The starting design was an antibody Fv set against a mostly helical surface of cytochrome b-c1 complex subunit 6 from Metastrongylidae.

Target sequence: MPPKKDSKPKKESAEGGGDQLQQWRERCADKAADLKNILEECNERVRSRKKTGETCAQEMLDYVKKIDECAVKKAFAELR

Starting design: VH: DVKLQESGGGSVKLGGSLKLSCVVSGFTFSGLGESWVRQTPEKRLELVAVIFVTLNMEYYPDNVKGRFTISRDNAENTLYLQMSSLKSEDTALYYCARLDPDDKVMAYWGQGTSVTVSS VL: DIQLTQSPASLAVSLGQRATISCRASQSVIYRGRKLLHWYQHKPGQPPKLLIKYASTLASGVPARFSGSGSGTDFTLNIHPVEEEDTATYYCQHQLQLPFTFGGGTKLEIK

Backbone model:
């Protein structure tokens, strides 16, 4: 099951100015472009099949992990 | 040293609502899944909600979809589970749990908060 | 959803003997060579505790008398020698796809 079944944005950011980690996540997304492509290919494969139990949970977790590794390092560097 | 502390459990009537909280201390930066897992009276463990903050996404299994909402307050470093239209099968001990950012395994769990749904 | 079937549902073992707990998945839980099957110990009044990750790797602080094996759809948790403190319910869990599901549990008692 793709994670975005509802198509509604999960969270409206009221704390955009104070949430530096989330801002760095957006900037770090480019560093994970290869993993994003793998996730998108998986999502296309799952959507194109008529009967599949396959989901893209692992591709999603790999993508998130890569983003967070970059973003956490950047956010901590700014606190110095 | 990561600590998770649930609160907000209690007794509620069928069809009622309840909001659970989970305060995280010791480690605050994770975009990997933060979740609620419940243990039923039959001792089954069931995932009931996951939030992936980095992707701004939630997941709910079918048996709670539309009734449960997971959310996060980053300023308070607190995870929530809003439960509504409660059924007797929602009676359980509710844990918050988090994936370890290094190995992505669900390794951090709180002590649990008890929810009883009575007629 | 992927179903995890544990056997036996309960098990009584003498101190010092071997406990063997089986977990069978309704489909393979292998992803790019990774065995996405984990084991937890759950004692009343405590949160579940991670014992074995990725089928066979001991979690930090877990005694060597716990071990895991298996691949594909069939996995095993072994406890040898069994000690008093091992009285608990044991669960397997997969993380191949959402929802991550747990086995029905195996209750271990010391006789």
């Amino acid at each position: 099951m793709p994670p975005k079944k509802d198509s509604k944005p999960k969270k409206e950011s009221a704390e955009g100015g104070g949430d530096q980690l989330q801002q760095w996540r957006e900037r770090c997304a480019d560093k994970a472009a290869d993993l994003k492509n793998i996730l998108e290919e998986c999502n296309e494969r799952v959507r194109s099949r008529k009967k599949t139990g396959e989901t893209c949970a692992q591709e999603m977790l790999d993508y998130v992990k890569k983003i967070d590794e970059c973003a956490v390092k950047k956010a901590f560097a700014e606190l110095r | 040293d990561v600590k998770l502390q649930e609160s907000g459990g209690g007794s509620v009537k069928l069809g009622g609502s309840l909001k659970l909280s989970c305060v995280v201390s010791g480690f605050t930066f994770s975009g990997l899944g933060e979740s609620w897992v419940r243990q039923t009276p039959e001792k089954r463990l069931e995932l009931v909600a996951v939030i992936f903050v980095t992707l701004n996404m939630e997941y709910y299994p079918d048996n709670v979809k539309g009734r449960f909402t997971i959310s996060r307050d980053n300023a308070e470093n607190t995870l929530y589970l809003q439960m509504s239209s409660l059924k007797s099968e929602d009676t359980a001990l509710y844990y918050c749990a988090r994936l370890d950012p290094d190995d992505k395994v669900m390794a951090y769990w709180g002590q649990g908060t008890s929810v009883t749904v009575s007629s | 959803d992927i179903q995890l079937t544990q056997s036996p549902a309960s098990l009584a073992v003498s101190l010092g003997q071997r406990a063997t707990i089986s977990c069978r998945a309704s489909q393979s839980v292998i992803y790019r060579g990774r065995k996405l099957l984990h084991w937890y110990q759950h004692k009343p009044g405590q949160p579940p505790k991670l014992l074995i990750k990725y089928a066979s790797t001991l979690a930090s602080g877990v005694p060597a008398r716990f071990s895991g094996s298996g691949s594909g759809t069939d996995f095993t948790l072994n406890i040898h020698p069994v000690e008093e403190e091992d009285t608990a319910t044991y669960y397997c869990q997969h993380q191949l796809q959402l929802p991550f599901t747990f086995g029905g549990g195996t209750k271990l008692e010391i006789k």

Every structure and binding outcome here was computed, not measured. Numbering runs sequentially along each chain; binder residues are marked heavy or light, and all others belong to the target.

Heavy Leu32, Phe52, Leu55, Met57 and Leu99 covered a hydrophobic patch formed by target Met60, Leu61, Tyr63 and Val64. Beside it, heavy Thr54 hydrogen-bonded to target Arg25 and Asp68, and heavy Phe29 lay against target Leu21, Val72 and Phe76. Heavy Lys104 and light Arg34 both formed salt bridges with target Asp62, while the other light-chain contacts gathered around target Gln58, Glu59 and the loop from Gly53 to Thr55. This design was the first baseline.

When heavy p.Leu55Phe and heavy p.Tyr59Ile were applied, binding was predicted to weaken. Heavy Leu55 had nestled against target Met60, Tyr63 and Val64, while heavy Tyr59 had no stable contact. The mutant could not be placed reliably on the target, so its contacts were unknown. A phenyl ring may have been too bulky for the patch, but either swap could have been responsible, and neither was kept.

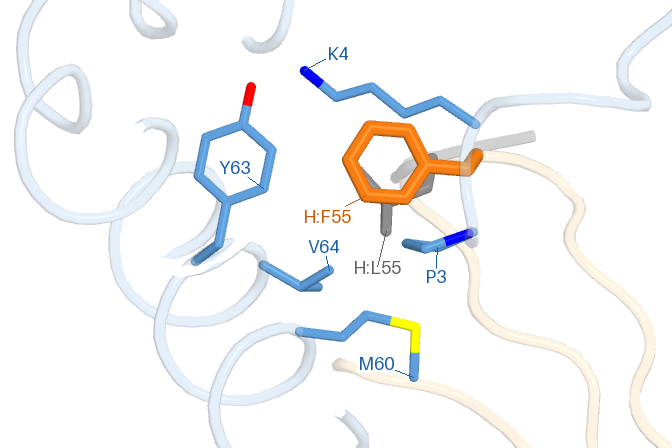
Heavy p.Leu55Phe, with the old side chain in gray, the new one in orange, and target Pro3, Lys4, Met60, Tyr63 and Val64 in blue. These views use one predicted model apiece and draw its polar contacts as dashes; the discussion ignores those that don't recur across predictions.

Applied to the starting design, heavy p.Pro101Leu was predicted to benefit binding. The proline in CDR-H3 had only grazed target Lys65. Leucine packed against Lys65 and Asp68 and made a backbone hydrogen bond to Lys65, although heavy Gly31 lost its backbone bond to Asp68. The longer side chain probably covered more of the helix, and removing the proline ring may have let the backbone adjust. This mutant became the baseline.

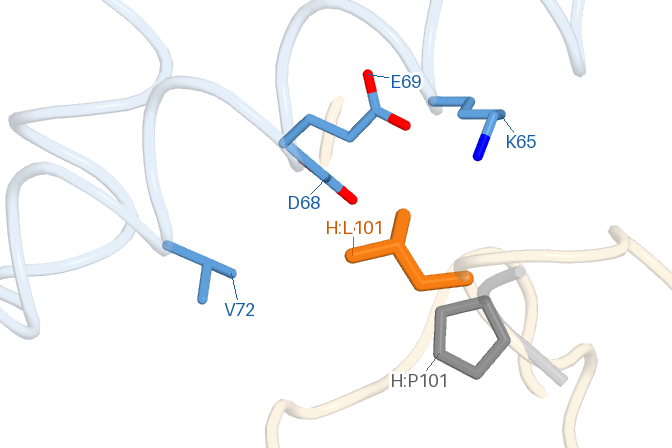
Heavy p.Pro101Leu beside target Lys65, Asp68, Glu69 and Val72.

In silico, the affinity of the mutant with heavy p.Leu55Val and light p.Phe100Met declined relative to the baseline. Valine reached the same target residues as leucine, while methionine gave up the ring's faint contact with target Ala57 and Leu61. Light Leu96 gained a backbone bond to Gln58, but light Leu98 lost its own to Thr55, and heavy Leu32 came away from Leu61. Looser packing may explain the decline; the pair was dropped.

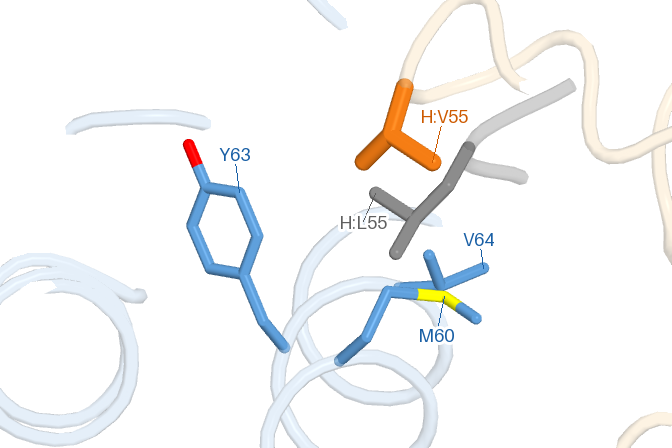
Heavy p.Leu55Val against target Met60, Tyr63 and Val64.

With light p.Arg34Lys, binding was expected to persist largely unchanged. The arginine's salt bridge to target Asp62 disappeared, lysine found no lasting partner, and heavy Asp102 came near the like-charged target Glu69. That bridge therefore seemed dispensable, perhaps because heavy Lys104 also paired with Asp62. The baseline kept arginine.

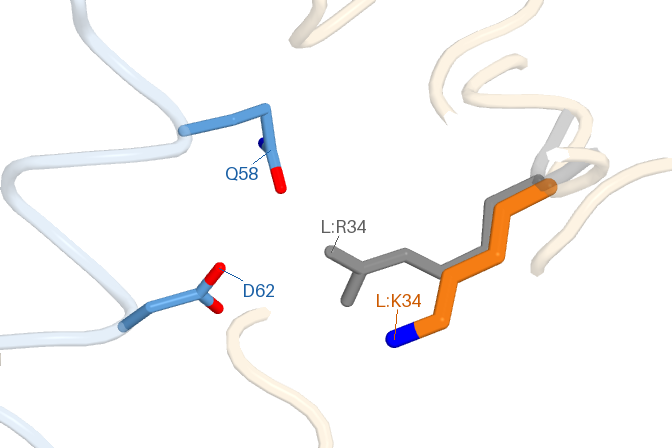
Light p.Arg34Lys near target Gln58 and Asp62.

Together, heavy p.Phe29Ile and heavy p.Val53Glu were predicted to be neutral for binding. Phenylalanine had rested on target Leu21 and Val72, whereas isoleucine only brushed Leu21. Valine had skimmed target Gln22 and Arg25, and glutamate merely skimmed Arg25 without forming a salt bridge. Heavy Gly31 recovered its backbone bond to Asp68, possibly offsetting the lost packing. Neither swap was retained.

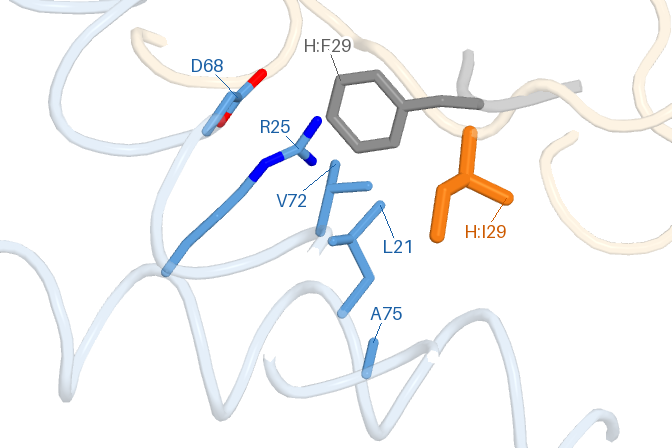
Heavy p.Phe29Ile with target Leu21, Arg25, Asp68, Val72 and Ala75.

The computed affinity of the heavy p.Gly31Ala mutant was on par with the baseline. Glycine had made glancing contact with target Arg25 and Asp68, and alanine did so only with Asp68. The added methyl group apparently found little to bury or obstruct, and glycine stayed.

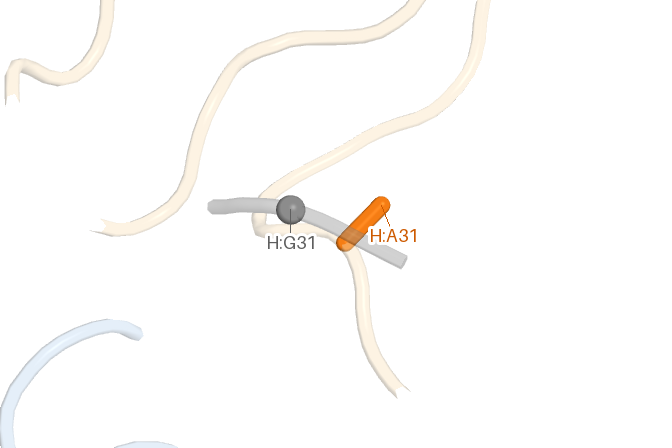
Heavy p.Gly31Ala, with no target residue close enough to be drawn.

When heavy p.Ser30Tyr and light p.Leu36His were introduced, modelled binding weakened. In the baseline, heavy Ser30 hydrogen-bonded to target Arg25; tyrosine replaced that bond with marginal contact at Leu21 and Arg25. Histidine lay against target Gln58 as leucine had. Light Leu96 gained a backbone bond to Gln58, but light Gln97 and light Leu98 lost their bonds to Gly53 and Thr55, respectively. Losses on either chain could have mattered, and both swaps were discarded.

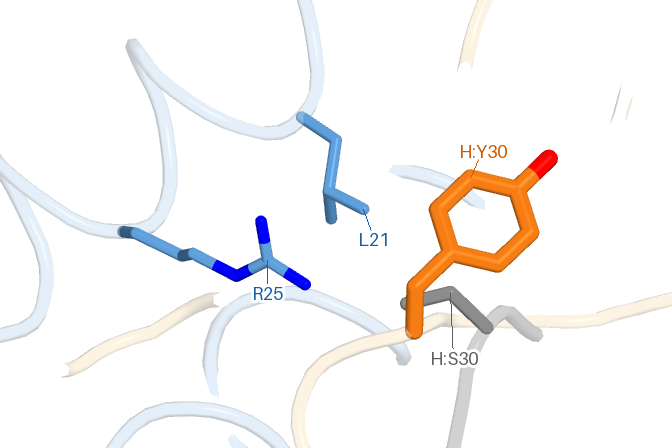
Heavy p.Ser30Tyr beside target Leu21 and Arg25.

Applied alone, light p.Leu98Gly was predicted to be severely detrimental to binding. This CDR-L3 leucine had packed against target Thr55 and Ala57 while its backbone bonded to Thr55. Glycine preserved the bond but lost the packing. Light Phe100 settled onto Ala57, and heavy Leu32 lost contact with Leu61. The large penalty suggested that the side chain's bulk mattered, although glycine may also have loosened the loop. Leucine remained.

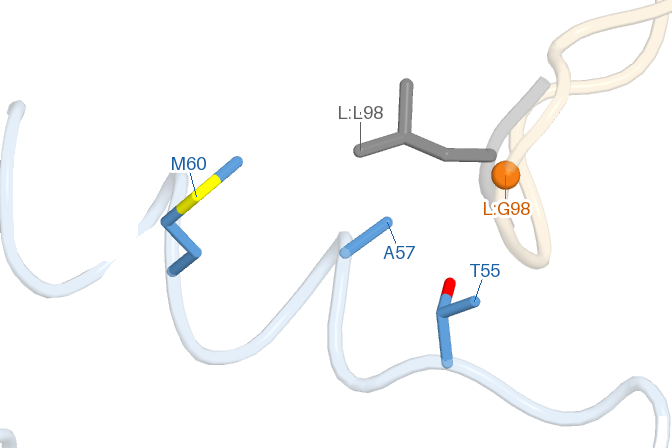
Light p.Leu98Gly with target Thr55, Ala57 and Met60.

In silico, the heavy p.Leu101Val mutant's affinity fell below the baseline. Valine held the backbone bond to target Lys65 but lost leucine's packing against Lys65 and Asp68. Being a carbon shorter, it probably could not reach the helix as well, which implied that the hydrogen bond was not leucine's whole contribution. The swap was rejected.

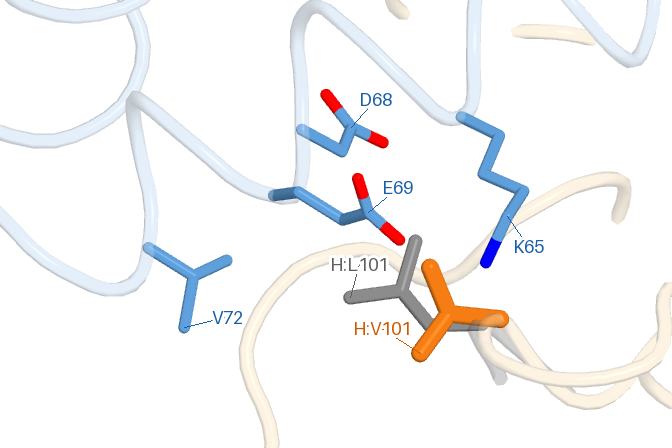
Heavy p.Leu101Val facing target Lys65, Asp68, Glu69 and Val72.

With heavy p.Leu55Ile and heavy p.Lys104Gln, binding was expected to stay about the same. Isoleucine covered target Met60, Tyr63 and Val64 as before. Glutamine gave up the salt bridge to Asp62, but still lay along Leu61 and Lys65 and added a hydrogen bond to the Leu61 backbone. Heavy Leu32 shifted from Leu61 to Asp68, and heavy Leu101 lost its bond to Lys65. Gains and losses may have cancelled, and the baseline stood.

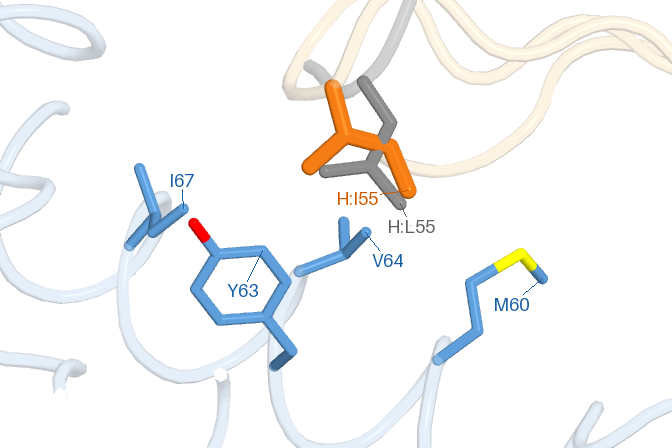
Heavy p.Leu55Ile among target Met60, Tyr63, Val64 and Ile67.

The combination of heavy p.Leu32Gln and light p.Gln97Leu was predicted to harm binding. Heavy Leu32 had covered target Leu61, Val64 and Lys65; glutamine lay against Arg25 and Val64. Light Gln97 had bonded to the Gly53 backbone, whereas leucine only grazed Thr55 and Ala57. Elsewhere, heavy Thr54 lost its Arg25 bond and Ile67 packing, and heavy Phe29 left Val72. New contacts, including a salt bridge from heavy Lys104 to Asp68, evidently did not compensate. Either reversal of polarity might have been at fault, and neither was kept.

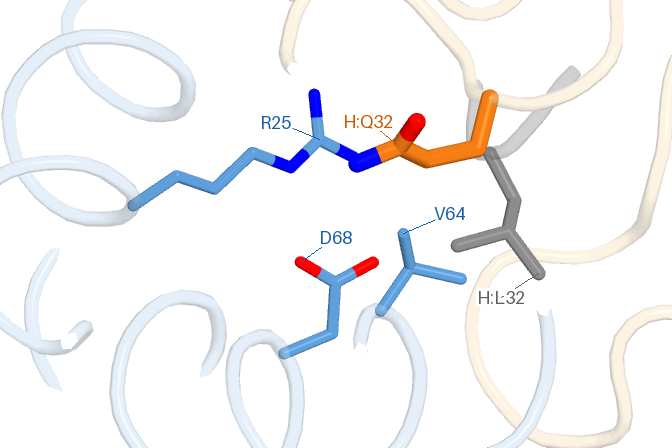
Heavy p.Leu32Gln near target Arg25, Val64 and Asp68, with the old binder laid onto the new pose.

Computed affinity for the mutant carrying heavy p.Leu101Phe and light p.Leu98Tyr declined against the baseline. Heavy Phe101 extended its packing from target Lys65 and Asp68 to Glu69, but lacked the backbone bond to Lys65. Light Tyr98 reproduced leucine's contacts with Thr55 and Ala57. Light Phe100 gained Ala57, while heavy Leu32 lost Leu61. One or both rings may have fitted less comfortably than leucine, and the pair was set aside.

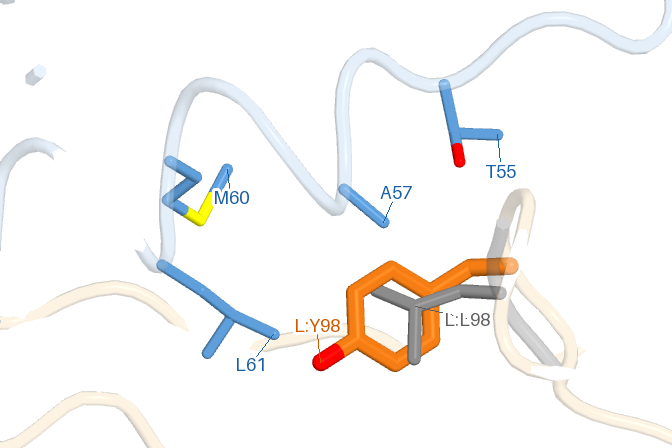
Light p.Leu98Tyr beside target Thr55, Ala57, Met60 and Leu61.

When heavy p.Leu55Ile and light p.Leu36Pro were applied, binding was predicted to strengthen. Each position kept its partners: target Met60, Tyr63 and Val64 for isoleucine, and Gln58 for proline. Heavy Leu32 lost Leu61 and light Gln97 lost its bond to Gly53, so the contacts did not explain the gain. Proline may have stiffened CDR-L1, or isoleucine fitted more snugly, but neither effect was isolated. Both swaps entered the baseline.

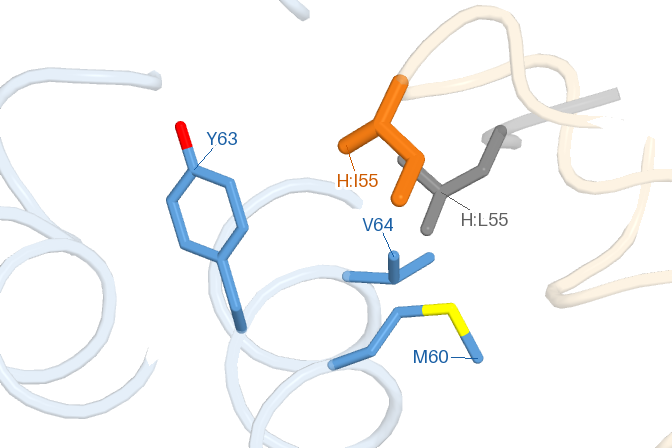
Heavy p.Leu55Ile against target Met60, Tyr63 and Val64.

Applied to this baseline, heavy p.Leu99Ile and the reversion light p.Pro36Leu were predicted to be detrimental. Heavy Ile99 packed against target Leu61, which leucine had by then only brushed, and light Leu36 stayed on Gln58. Light Gln97 regained its Gly53 bond but lost packing with Glu54, and light Phe100 reached Ala57. These contacts offered no clear cause. The result was compatible with a benefit from proline, though the heavy swap confounded it. Neither swap went forward.

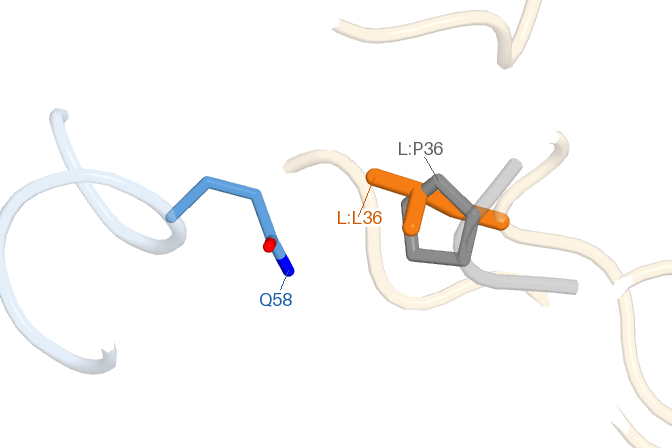
Light p.Pro36Leu next to target Gln58.

In silico, the heavy p.Asn56Asp mutant's affinity was level with the baseline. Neither residue at this CDR-H2 position engaged the target consistently, so the added negative charge presumably had little to attract or repel. Asparagine was retained.

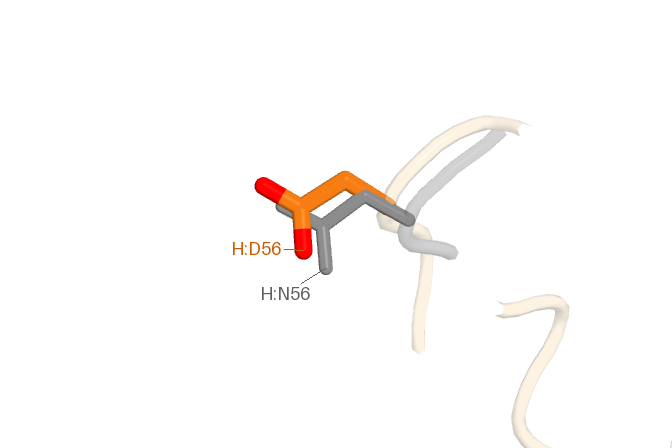
Heavy p.Asn56Asp, with no target residue near enough to appear.

With light p.Pro36Val, predicted binding was essentially unchanged. Valine rested on target Gln58 as proline had, while heavy Leu99 gained packing with Leu61 and light Arg34 a hydrogen bond to Gln58. Proline's ring thus appeared unnecessary, and a compact nonpolar side chain may have been enough. The baseline kept proline.

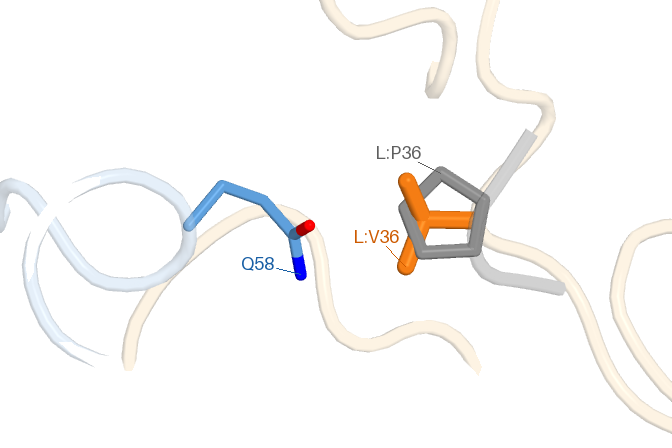
Light p.Pro36Val beside target Gln58.

Applied together, heavy p.Leu32Ile and heavy p.Val53Pro were predicted to be beneficial for binding. Isoleucine stayed on target Val64 and exchanged contact with Lys65 for Asp68. Where valine had only skimmed Gln22 and Arg25, proline made a backbone hydrogen bond to Gln22. Its ring may have held the backbone in position to accept that bond, but the credit could not be divided between the swaps. This mutant became the baseline.

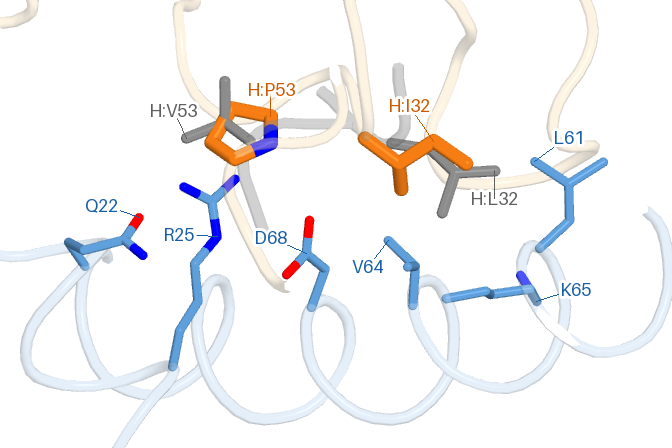
Heavy p.Leu32Ile and heavy p.Val53Pro with target Gln22, Arg25, Leu61, Val64, Lys65 and Asp68.

The modelled affinity of the heavy p.Asp102Glu mutant was on par with the baseline. Both residues bonded to target Lys65 through their backbone, which probably explained why a longer acidic side chain made little difference. Aspartate stayed.

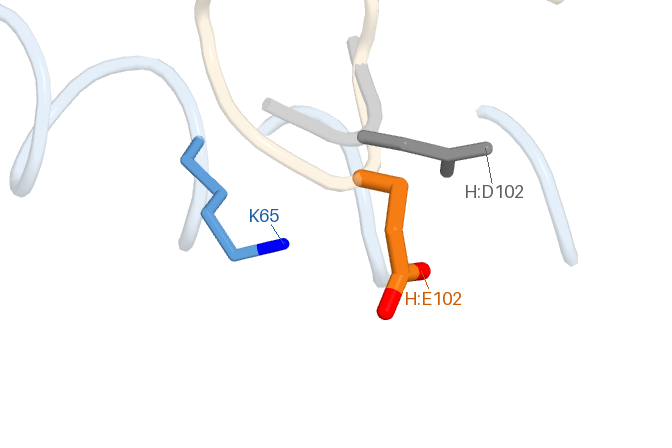
Heavy p.Asp102Glu near target Lys65.

The best design overall carried heavy p.Leu32Ile, p.Val53Pro, p.Leu55Ile and p.Pro101Leu, together with light p.Leu36Pro. It was predicted to bind far better than the starting design, and its interface was modelled with confidence.

Final design: VH: DVKLQESGGGSVKLGGSLKLSCVVSGFTFSGIGESWVRQTPEKRLELVAVIFPTINMEYYPDNVKGRFTISRDNAENTLYLQMSSLKSEDTALYYCARLDLDDKVMAYWGQGTSVTVSS VL: DIQLTQSPASLAVSLGQRATISCRASQSVIYRGRKPLHWYQHKPGQPPKLLIKYASTLASGVPARFSGSGSGTDFTLNIHPVEEEDTATYYCQHQLQLPFTFGGGTKLEIK

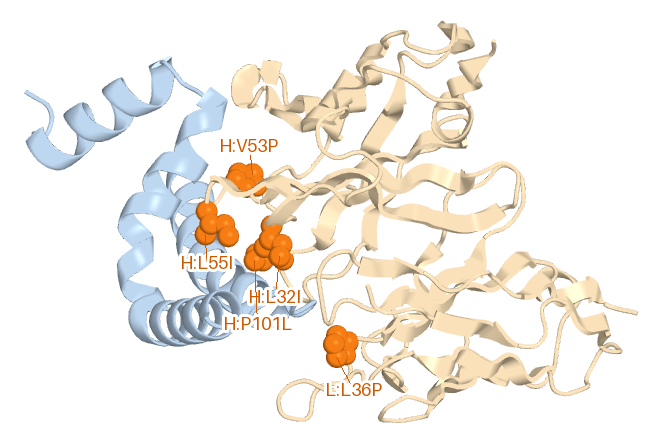
The whole final complex, with the target in pale blue, the binder in pale orange and the side chains that differ from the start as orange spheres.

The predictions favored nonpolar coverage of the target helix from Met60 to Val72, with hydrogen bonds alongside. In the final model, heavy Ile32, Phe52, Ile55 and Met57 covered the hydrophobic patch, heavy Thr54 bonded to target Arg25 and Asp68, and heavy Pro53 bonded to Gln22. Heavy Phe27 and Phe29 extended the interface around target Phe76. The clearest single-swap evidence supported two leucines: heavy Leu101, which ended up against target Asp68, Glu69 and Val72, and light Leu98 on target Thr55. Each combined a backbone hydrogen bond with side-chain packing. At light position 36, compact proline or valine suited target Gln58 about equally.

The predictions argued against shortening either of those leucines, especially light Leu98 to glycine. More tentatively, because the swaps came in pairs, they disfavored aromatic rings at heavy positions 30, 55 and 101, valine at heavy 55, glutamine at heavy 32, and loss of the hydrogen-bonding side chain at light 97. Either salt bridge to target Asp62 could be lost with little computed change, and conservative swaps at heavy 31, 56 and 102 offered no gain. What the models favored most was aliphatic side chains sized to reach the target while preserving the hydrogen bonds around them.